The target is a metal-binding protein from Phenylobacterium, possibly a single domain of it. Its site combines strands bearing arginines and hydrophobic residues, a neighboring loop and a short stretch of helix.

Target sequence: MKDLSRRDAIWALVIAGLAPARALAESPFTVYRTAGCQCCQAWVSQMESAGYRPRTVIVDDLADVRLRYKIPADLAACHTAVIHGYVVEGHVPAEDVKALLRQRPQAIGIAVPGMPAGAPGMEQADGSREAFITLLLLDGGRRRIFARH

The starting design is a 92-residue minibinder that meets this site with its second and third helices: PERSEAEYRAAFPEIARQLERDRRENEREAAAIAPELAREVEELYDMGARIMQRYMDSGIANEAMLQRMQALLESVRRTAEDLIAEYRARLQ

Folding the sequences together gives this model.
């Protein structure tokens, strides 16, 4: 039946139309956050300035997201991002995201513990900043130092 | 069931003391193994201590801050232990 073939082609074109748009954009960069988080929005803006196109997903509680992506509870932050299958937890600098995607290590992702003053989205009015570390997250909750700032 | 602000604030010094006990233990262990490992562990605890102090200086004393301080304590401790364990494994 030609109508069935045409409807199958139309369905495939709709899927293909969505797929090419996604394939032409960067790989999905998803940011899970709660509503009203100002430092989360500031972090997202920093990622946009670095050339990423994050898509925000508002959730009531990040606990389910962190469980899905195997993020240890002690590293829980105010937002959880995912890019190229890697977790980016907390106020991670864009240069660390770039280094992660260049190196493509065998890892869950990277995280910045705490909320260091001066980290992206945590800029202080007086310009002060704290030195901080980005951790590489491995399977089984293990971690290693990924970058120093 | 909520604790008062004063009750939350009263819990913070013990968390800071535990960080320092963990620091002494892990820095001693790292120093016994290698100077570069000792420096990494010291750097990690310097970071943890500064952030912990800033949390205490914020004036925020509620359940969320208590949980944040406890999470930082645990994160620094586990990271130090993993650095030490990985270094030991490479020496074998």
């Amino acid at each position: 039946m030609k109508d069935l073939s045409r409807r199958d082609a139309i369905w495939a074109l709709v899927i293909a139309g969505l797929a090419p748009a996604r394939a032409l954009a960067e790989s999905p960069f998803t940011v899970y956050r709660t509503a009203g988080c100002q430092c989360c929005q500031a972090w997202v803006s920093q990622m946009e300035s670095a050339g990423y196109r994050p898509r925000t997903v508002i959730v009531d509680d990040l606990a389910d997201v962190r469980l899905r992506y195997k993020i240890p509870a002690d590293l829980a932050a105010c937002h959880t991002a995912v890019i190229h299958g890697y977790v980016v937890e907390g106020h991670v600098p864009a240069e660390d995201v770039k280094a992660l995607l260049r190196q493509r290590p065998q890892a869950i992702g990277i995280a910045v513990p705490g909320m260091p003053a001066g980290a992206p989205g945590m800029e202080q009015a007086d310009g002060s900043r704290e030195a901080f570390i980005t951790l590489l997250l491995l399977d089984g909750g293990r971690r290693r130092i990924f970058a120093r700032h | 069931p909520e604790r008062s602000e004063a009750e939350y604030r009263a819990a913070f010094p013990e968390i800071a003391r535990q960080l320092e006990r963990d620091r002494r233990e892990n820095e001693r262990e790292a120093a016994a193994i290698a100077p570069e490992l000792a420096r990494e562990v010291e750097e990690l605890y310097d970071m943890g201590a500064r952030i912990m102090q800033r949390y205490m200086d914020s004036g925020i004393a509620n359940e969320a801050m208590l949980q944040r301080m406890q999470a930082l304590l645990e994160s620094v401790r586990r990271t130090a232990e993993d650095l030490i364990a990985e270094y030991r494994a490479r020496l074998q």

All structures are computed, and each substitution's effect is inferred from the predicted interface rather than measured. Target residues are labeled as such; all others belong to the binder. The parent sequence is the best design so far.

Trial 1 makes R68H in helix 3, where the arginine rests on target M115. The predicted effect on binding is an improvement, and H68 is carried forward. Histidine keeps the contact, and Y55 now packs against the same methionine, perhaps because the compact ring leaves it room.

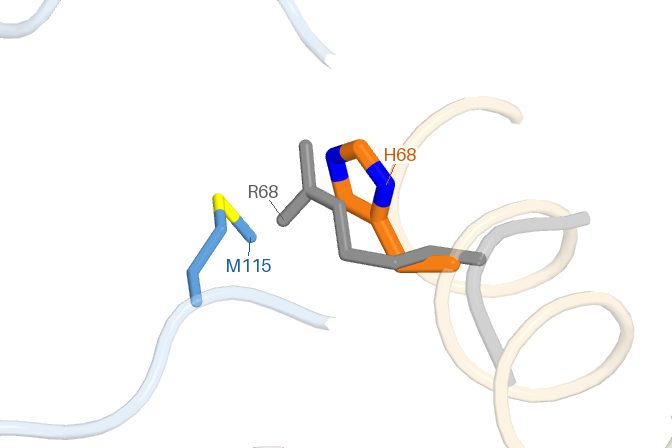
R68H beside target M115, with the old side chain gray, the new one orange and target residues blue. Each close-up shows one of several predicted models, with close polar atoms joined by dashes; some don't hold up in repeat predictions, and the text doesn't count them.

Trial 2 combines I51V, L83I and E86Q, at positions touching target P116, I145 and R144 respectively, the last through a salt bridge. When modeled, the complex is greatly destabilized, and no reliable pose emerges. Even conservative substitutions can be costly together, though their shares cannot be separated.

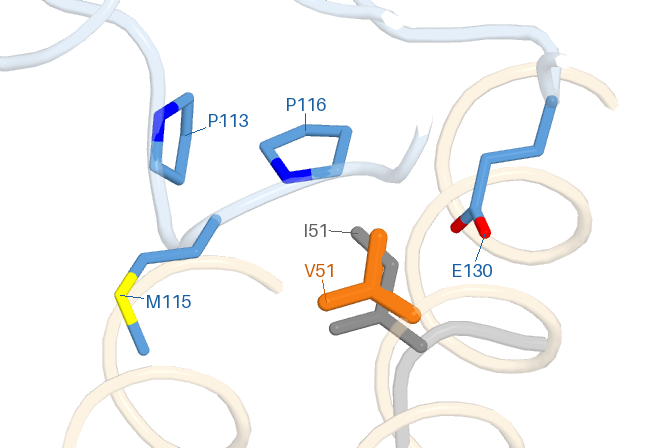
I51V with target P113, M115, P116 and E130.

Trial 3 makes R78D in helix 3, replacing a positive charge close to target R143. Predicted affinity declines sharply from the parent sequence. The aspartate lies near target D74, apparently trading one repulsion for another, and D82 stops packing against target R143.

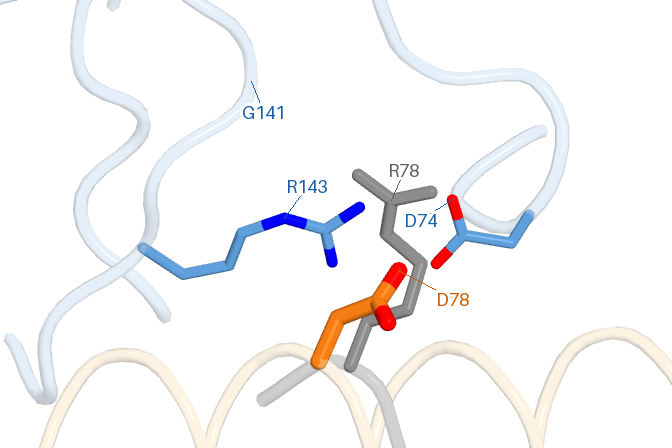
R78D with target D74, G141 and R143.

Trial 4 combines R50L, E74R and R78Q. R50 grazes target E130 and A131, E74 lies against target D74, and R78 is near target R143. The variant is predicted to perform far worse than the parent sequence. It has no dependable pose, so contacts cannot explain why.

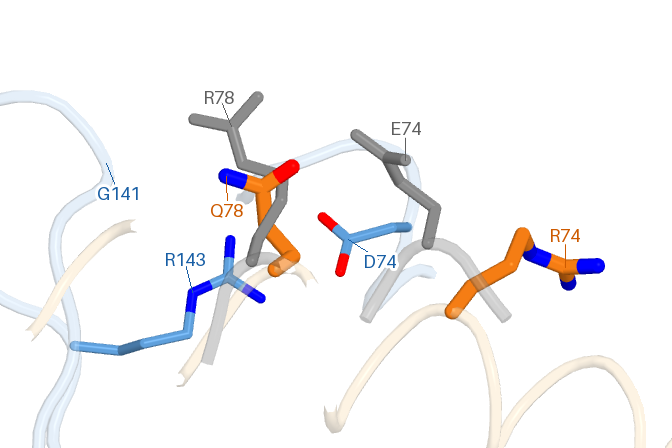
R78Q and E74R with target D74, G141 and R143.

Trial 5 makes L44H, M47P and R54N in helix 2. L44 brushes target I133, and M47 covers target F132 and I133. R54 hydrogen-bonds to the target M115 backbone and forms a salt bridge with target E130. The effect is a large reduction in predicted binding, with the pose left uncertain. Proline may disrupt the helix, and asparagine probably lacks arginine's reach.

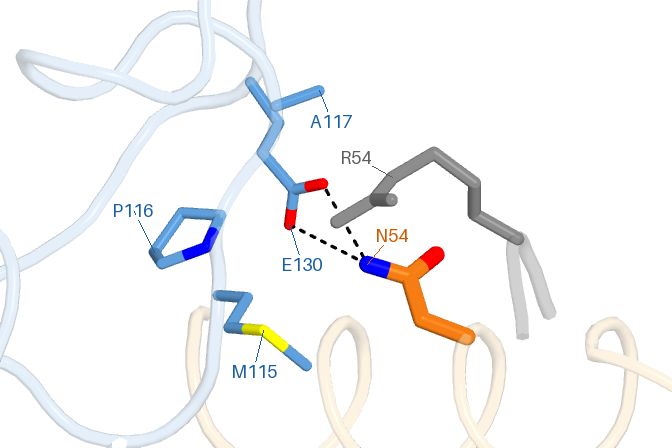
R54N with target M115, P116, A117 and E130.

Trial 6 makes D82A in helix 3, removing a salt bridge to target R143 and a hydrogen bond to its backbone. The modeled complex is stabilized, and A82 joins the parent sequence. Alanine still touches target R143, while R78 moves away from that charge and against target D74. M47 gains target P113 and S75 gains target L75, although A71 loses target D74. A smaller, neutral residue may let the helices settle better.

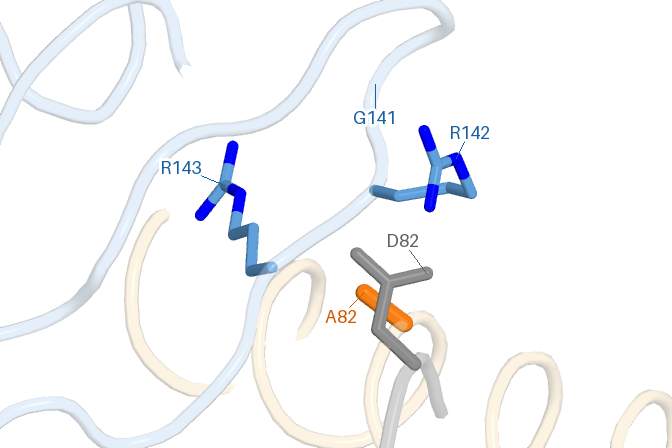
D82A with target G141, R142 and R143.

Trial 7 combines E40I, R54E and E74Y. E40 and R54 form salt bridges with target R148 and E130 respectively, and E74 contacts target D74. Expected affinity falls far below that of the parent sequence. I40 and Y74 hardly reach the target, while E54 bonds to the target A117 backbone but sits near the like charge of target E130. Losing both bridges is a plausible cause.

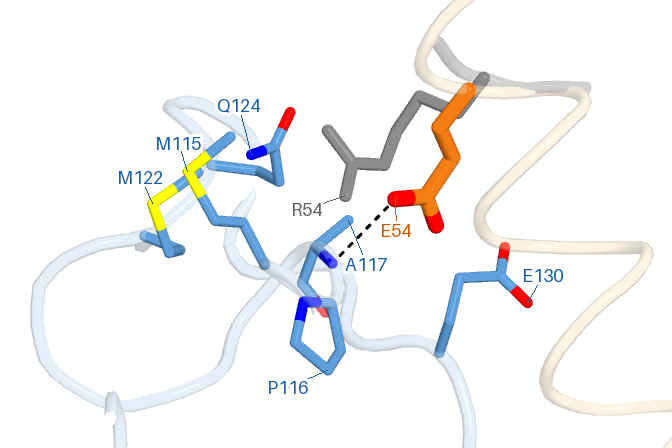
R54E with target M115, P116, A117, M122, Q124 and E130.

Trial 8 makes Y55N in helix 2, where tyrosine lies against target M115 and hydrogen-bonds to its backbone. In prediction, the variant performs far worse than the parent sequence. Asparagine, probably too short, holds no stable contact. H68 gains target G114, but R54 loses its bond to target M115 and E40 its bridge to target R148.

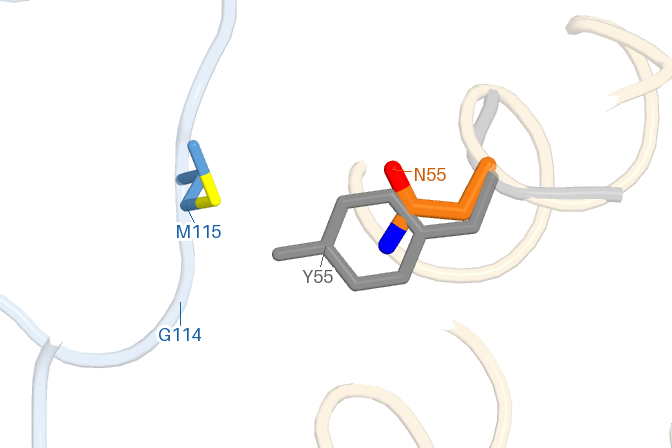
Y55N with target G114 and M115.

Trial 9 makes T79Q in helix 3, where threonine touches target L135 and R143 and hydrogen-bonds to the latter. The computed effect on binding is a large reduction. The binder adopts a different pose, with glutamine bonding to the target I71 backbone and touching target A73. The longer side chain may not fit the original seat.

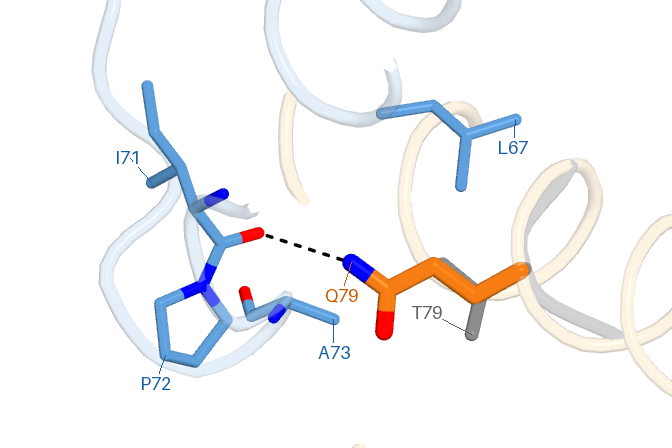
T79Q with target L67, I71, P72 and A73, the old binder laid onto the new pose.

Trial 10 combines R50A, S75A and A82S. R50 skims target E130 and A131, S75 sits against target D74 and L75, and A82 touches target R143. When these are modeled, the complex is stabilized, and all three are carried forward. A50 remains peripheral, A75 touches target D74 and makes a backbone hydrogen bond to target R143, and S82 bonds to that arginine's backbone. A71 regains target D74, while M47, R78 and T79 shed some packing. Serine may supply aspartate's hydrogen bond without its charge, but no substitution can be credited alone.

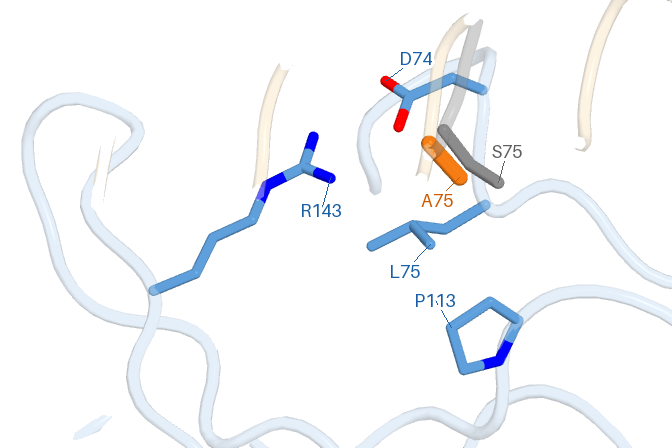
S75A with target D74, L75, P113 and R143.

Trial 11 makes M47V, where methionine lies across target F132 and I133. Predicted affinity shows no clear departure from the parent sequence, which keeps M47. Valine contacts target A131 and F132, suggesting that a slightly shifted hydrophobic contact serves about as well.

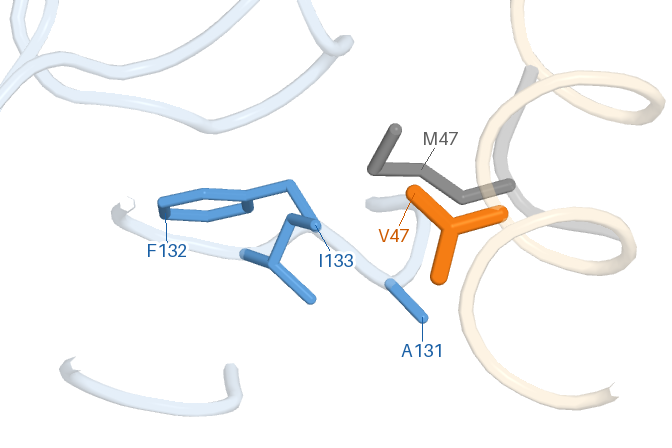
M47V with target A131, F132 and I133.

Trial 12 makes S82T, at the serine bonded to the target R143 backbone. The variant is predicted to perform worse than the parent sequence. Threonine presses against target R142 and R143 but loses the hydrogen bond, possibly because its methyl group turns the hydroxyl away.

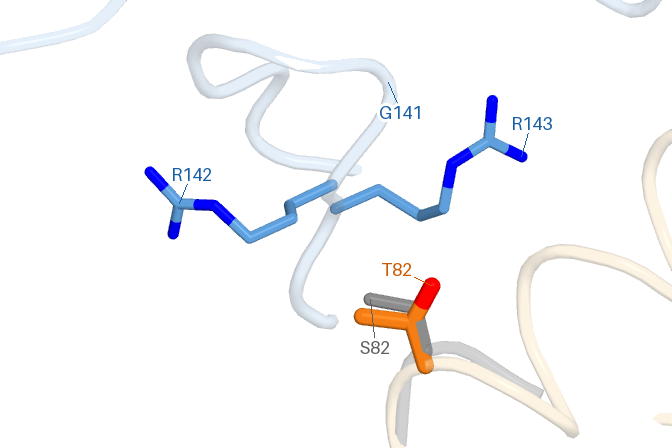
S82T with target G141, R142 and R143.

Trial 13 makes Y55H, exchanging the ring that contacts and hydrogen-bonds to target M115. The predicted effect on binding is a reduction. Histidine finds no lasting contact, although H68 picks up target G114. Like asparagine, it seems to lack tyrosine's reach.

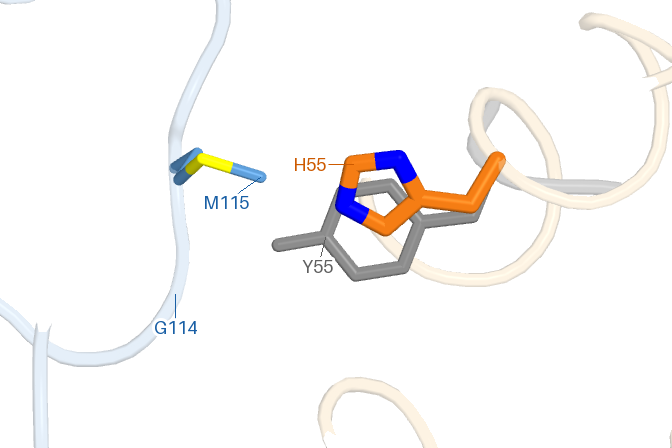
Y55H with target G114 and M115.

Trial 14 combines M47W, A50S and A71G. M47 covers target F132 and I133, A50 grazes target E130, and A71 meets target D74. The modeled complex is strongly destabilized. Tryptophan adds target P113, but Y55 no longer packs against target M115, and G71 and S50 make only marginal contact. Added bulk may displace helix 2, or glycine may loosen helix 3.

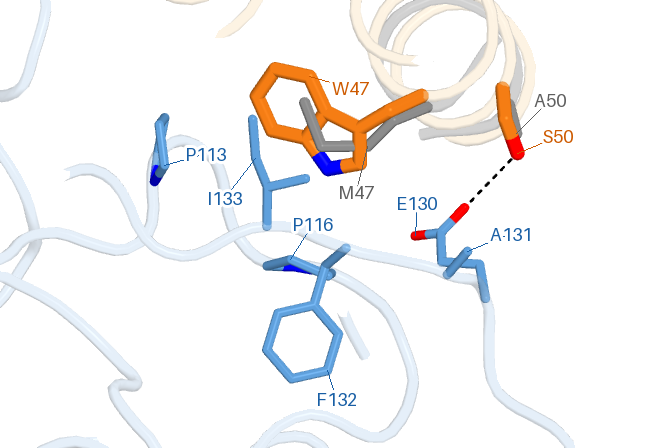
M47W and A50S with target P113, P116, E130, A131, F132 and I133.

Trial 15 makes L83Y in helix 3, where leucine rests on target I145. Computed affinity drops steeply from the parent sequence. Tyrosine touches both target R144 and I145, but E40 loses its bridge to target R148 and A71 leaves target D74. The ring probably gains local contact at the expense of the wider fit.

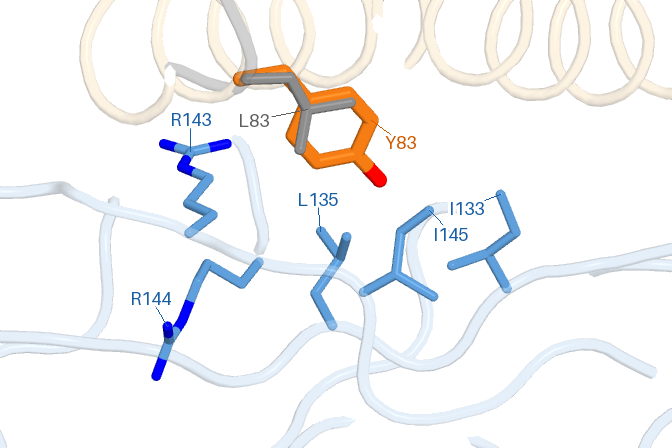
L83Y with target I133, L135, R143, R144 and I145.

Trial 16 combines E43W, E74K and A75H. E43 forms a salt bridge with target R148, E74 and A75 touch target D74, and A75 also bonds to target R143. The variant is expected to perform far worse than the parent sequence. W43 lies on target I133 and R148 without the bridge, K74 scarcely makes contact, and H75 spreads over target D74, L75, P113 and L135. Meanwhile I51 and Y55 lose target P116 and M115, suggesting that bulk pries helix 2 off the loop.

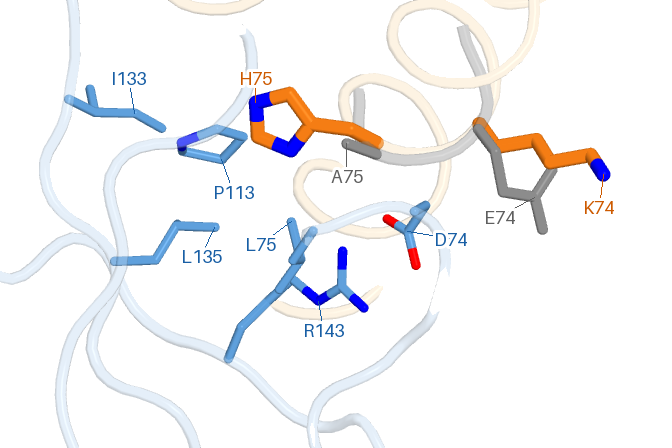
A75H and E74K with target D74, L75, P113, I133, L135 and R143.

Trial 17 combines A50P, A75M and L83E. A50 brushes target E130, A75 meets target D74 and R143, and L83 contacts target I145. The effect on predicted binding is a large reduction. P50 has no stable contact, M75 reaches target P113, and E83 touches target R144 and I145, bonding to the latter's backbone. M47 loses target F132, I51 loses target P116, and R54 loses its bond to target M115. Proline or crowding at position 75 could be shifting helix 2.

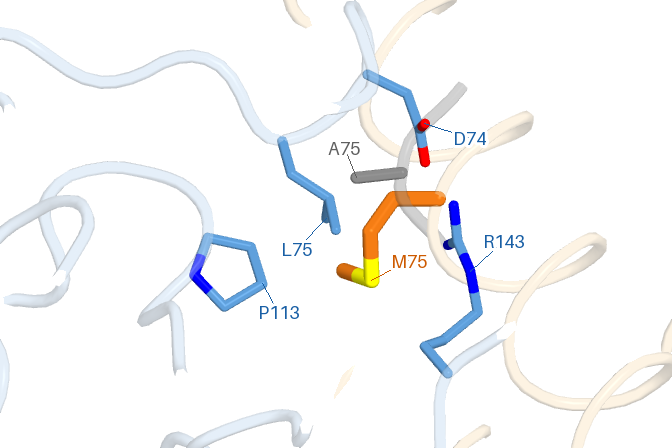
A75M with target D74, L75, P113 and R143.

The best design is that of trial 10, which carries R50A, R68H, S75A and D82S relative to the start. It is predicted to bind far better than the starting design, and its interface is modeled with confidence.

Final sequence: PERSEAEYRAAFPEIARQLERDRRENEREAAAIAPELAREVEELYDMGAAIMQRYMDSGIANEAMLQHMQALLEAVRRTAESLIAEYRARLQ

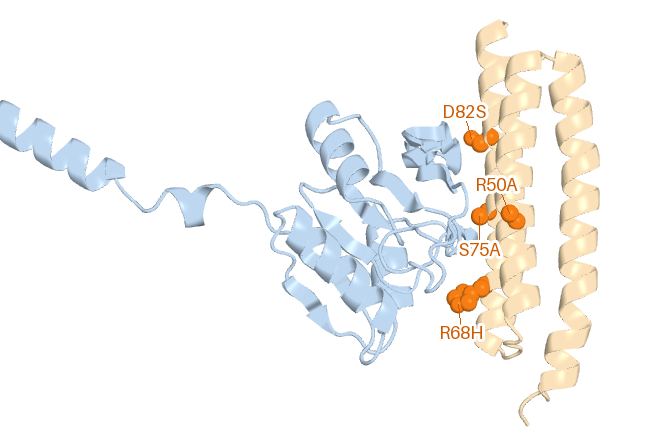
The final complex, with the target pale blue, the binder pale orange and side chains that differ from the start as orange spheres.

The predictions favor a binder that holds the target's loop and strands at once. On helix 2, that means long hydrogen-bonding side chains, R54 and Y55, reaching the target M115 backbone, with R54 also pairing with target E130. I51 covers target P116, methionine or valine at 47 meets target F132, and acidic E40 and E43 face target R148.

On helix 3, they favor histidine at 68 against target M115, compact A75, T79 and S82 along target R143, and leucine at 83 on target I145, with E86 bridging to target R144. Position 78 lies between opposite target charges and does far better with arginine than aspartate. The predictions disfavor shortening Y55 or enlarging T79, S82 or L83. Helical prolines, charge reversal at 54 and bulk at 47 or 75 also look best avoided, though these appear only alongside other substitutions.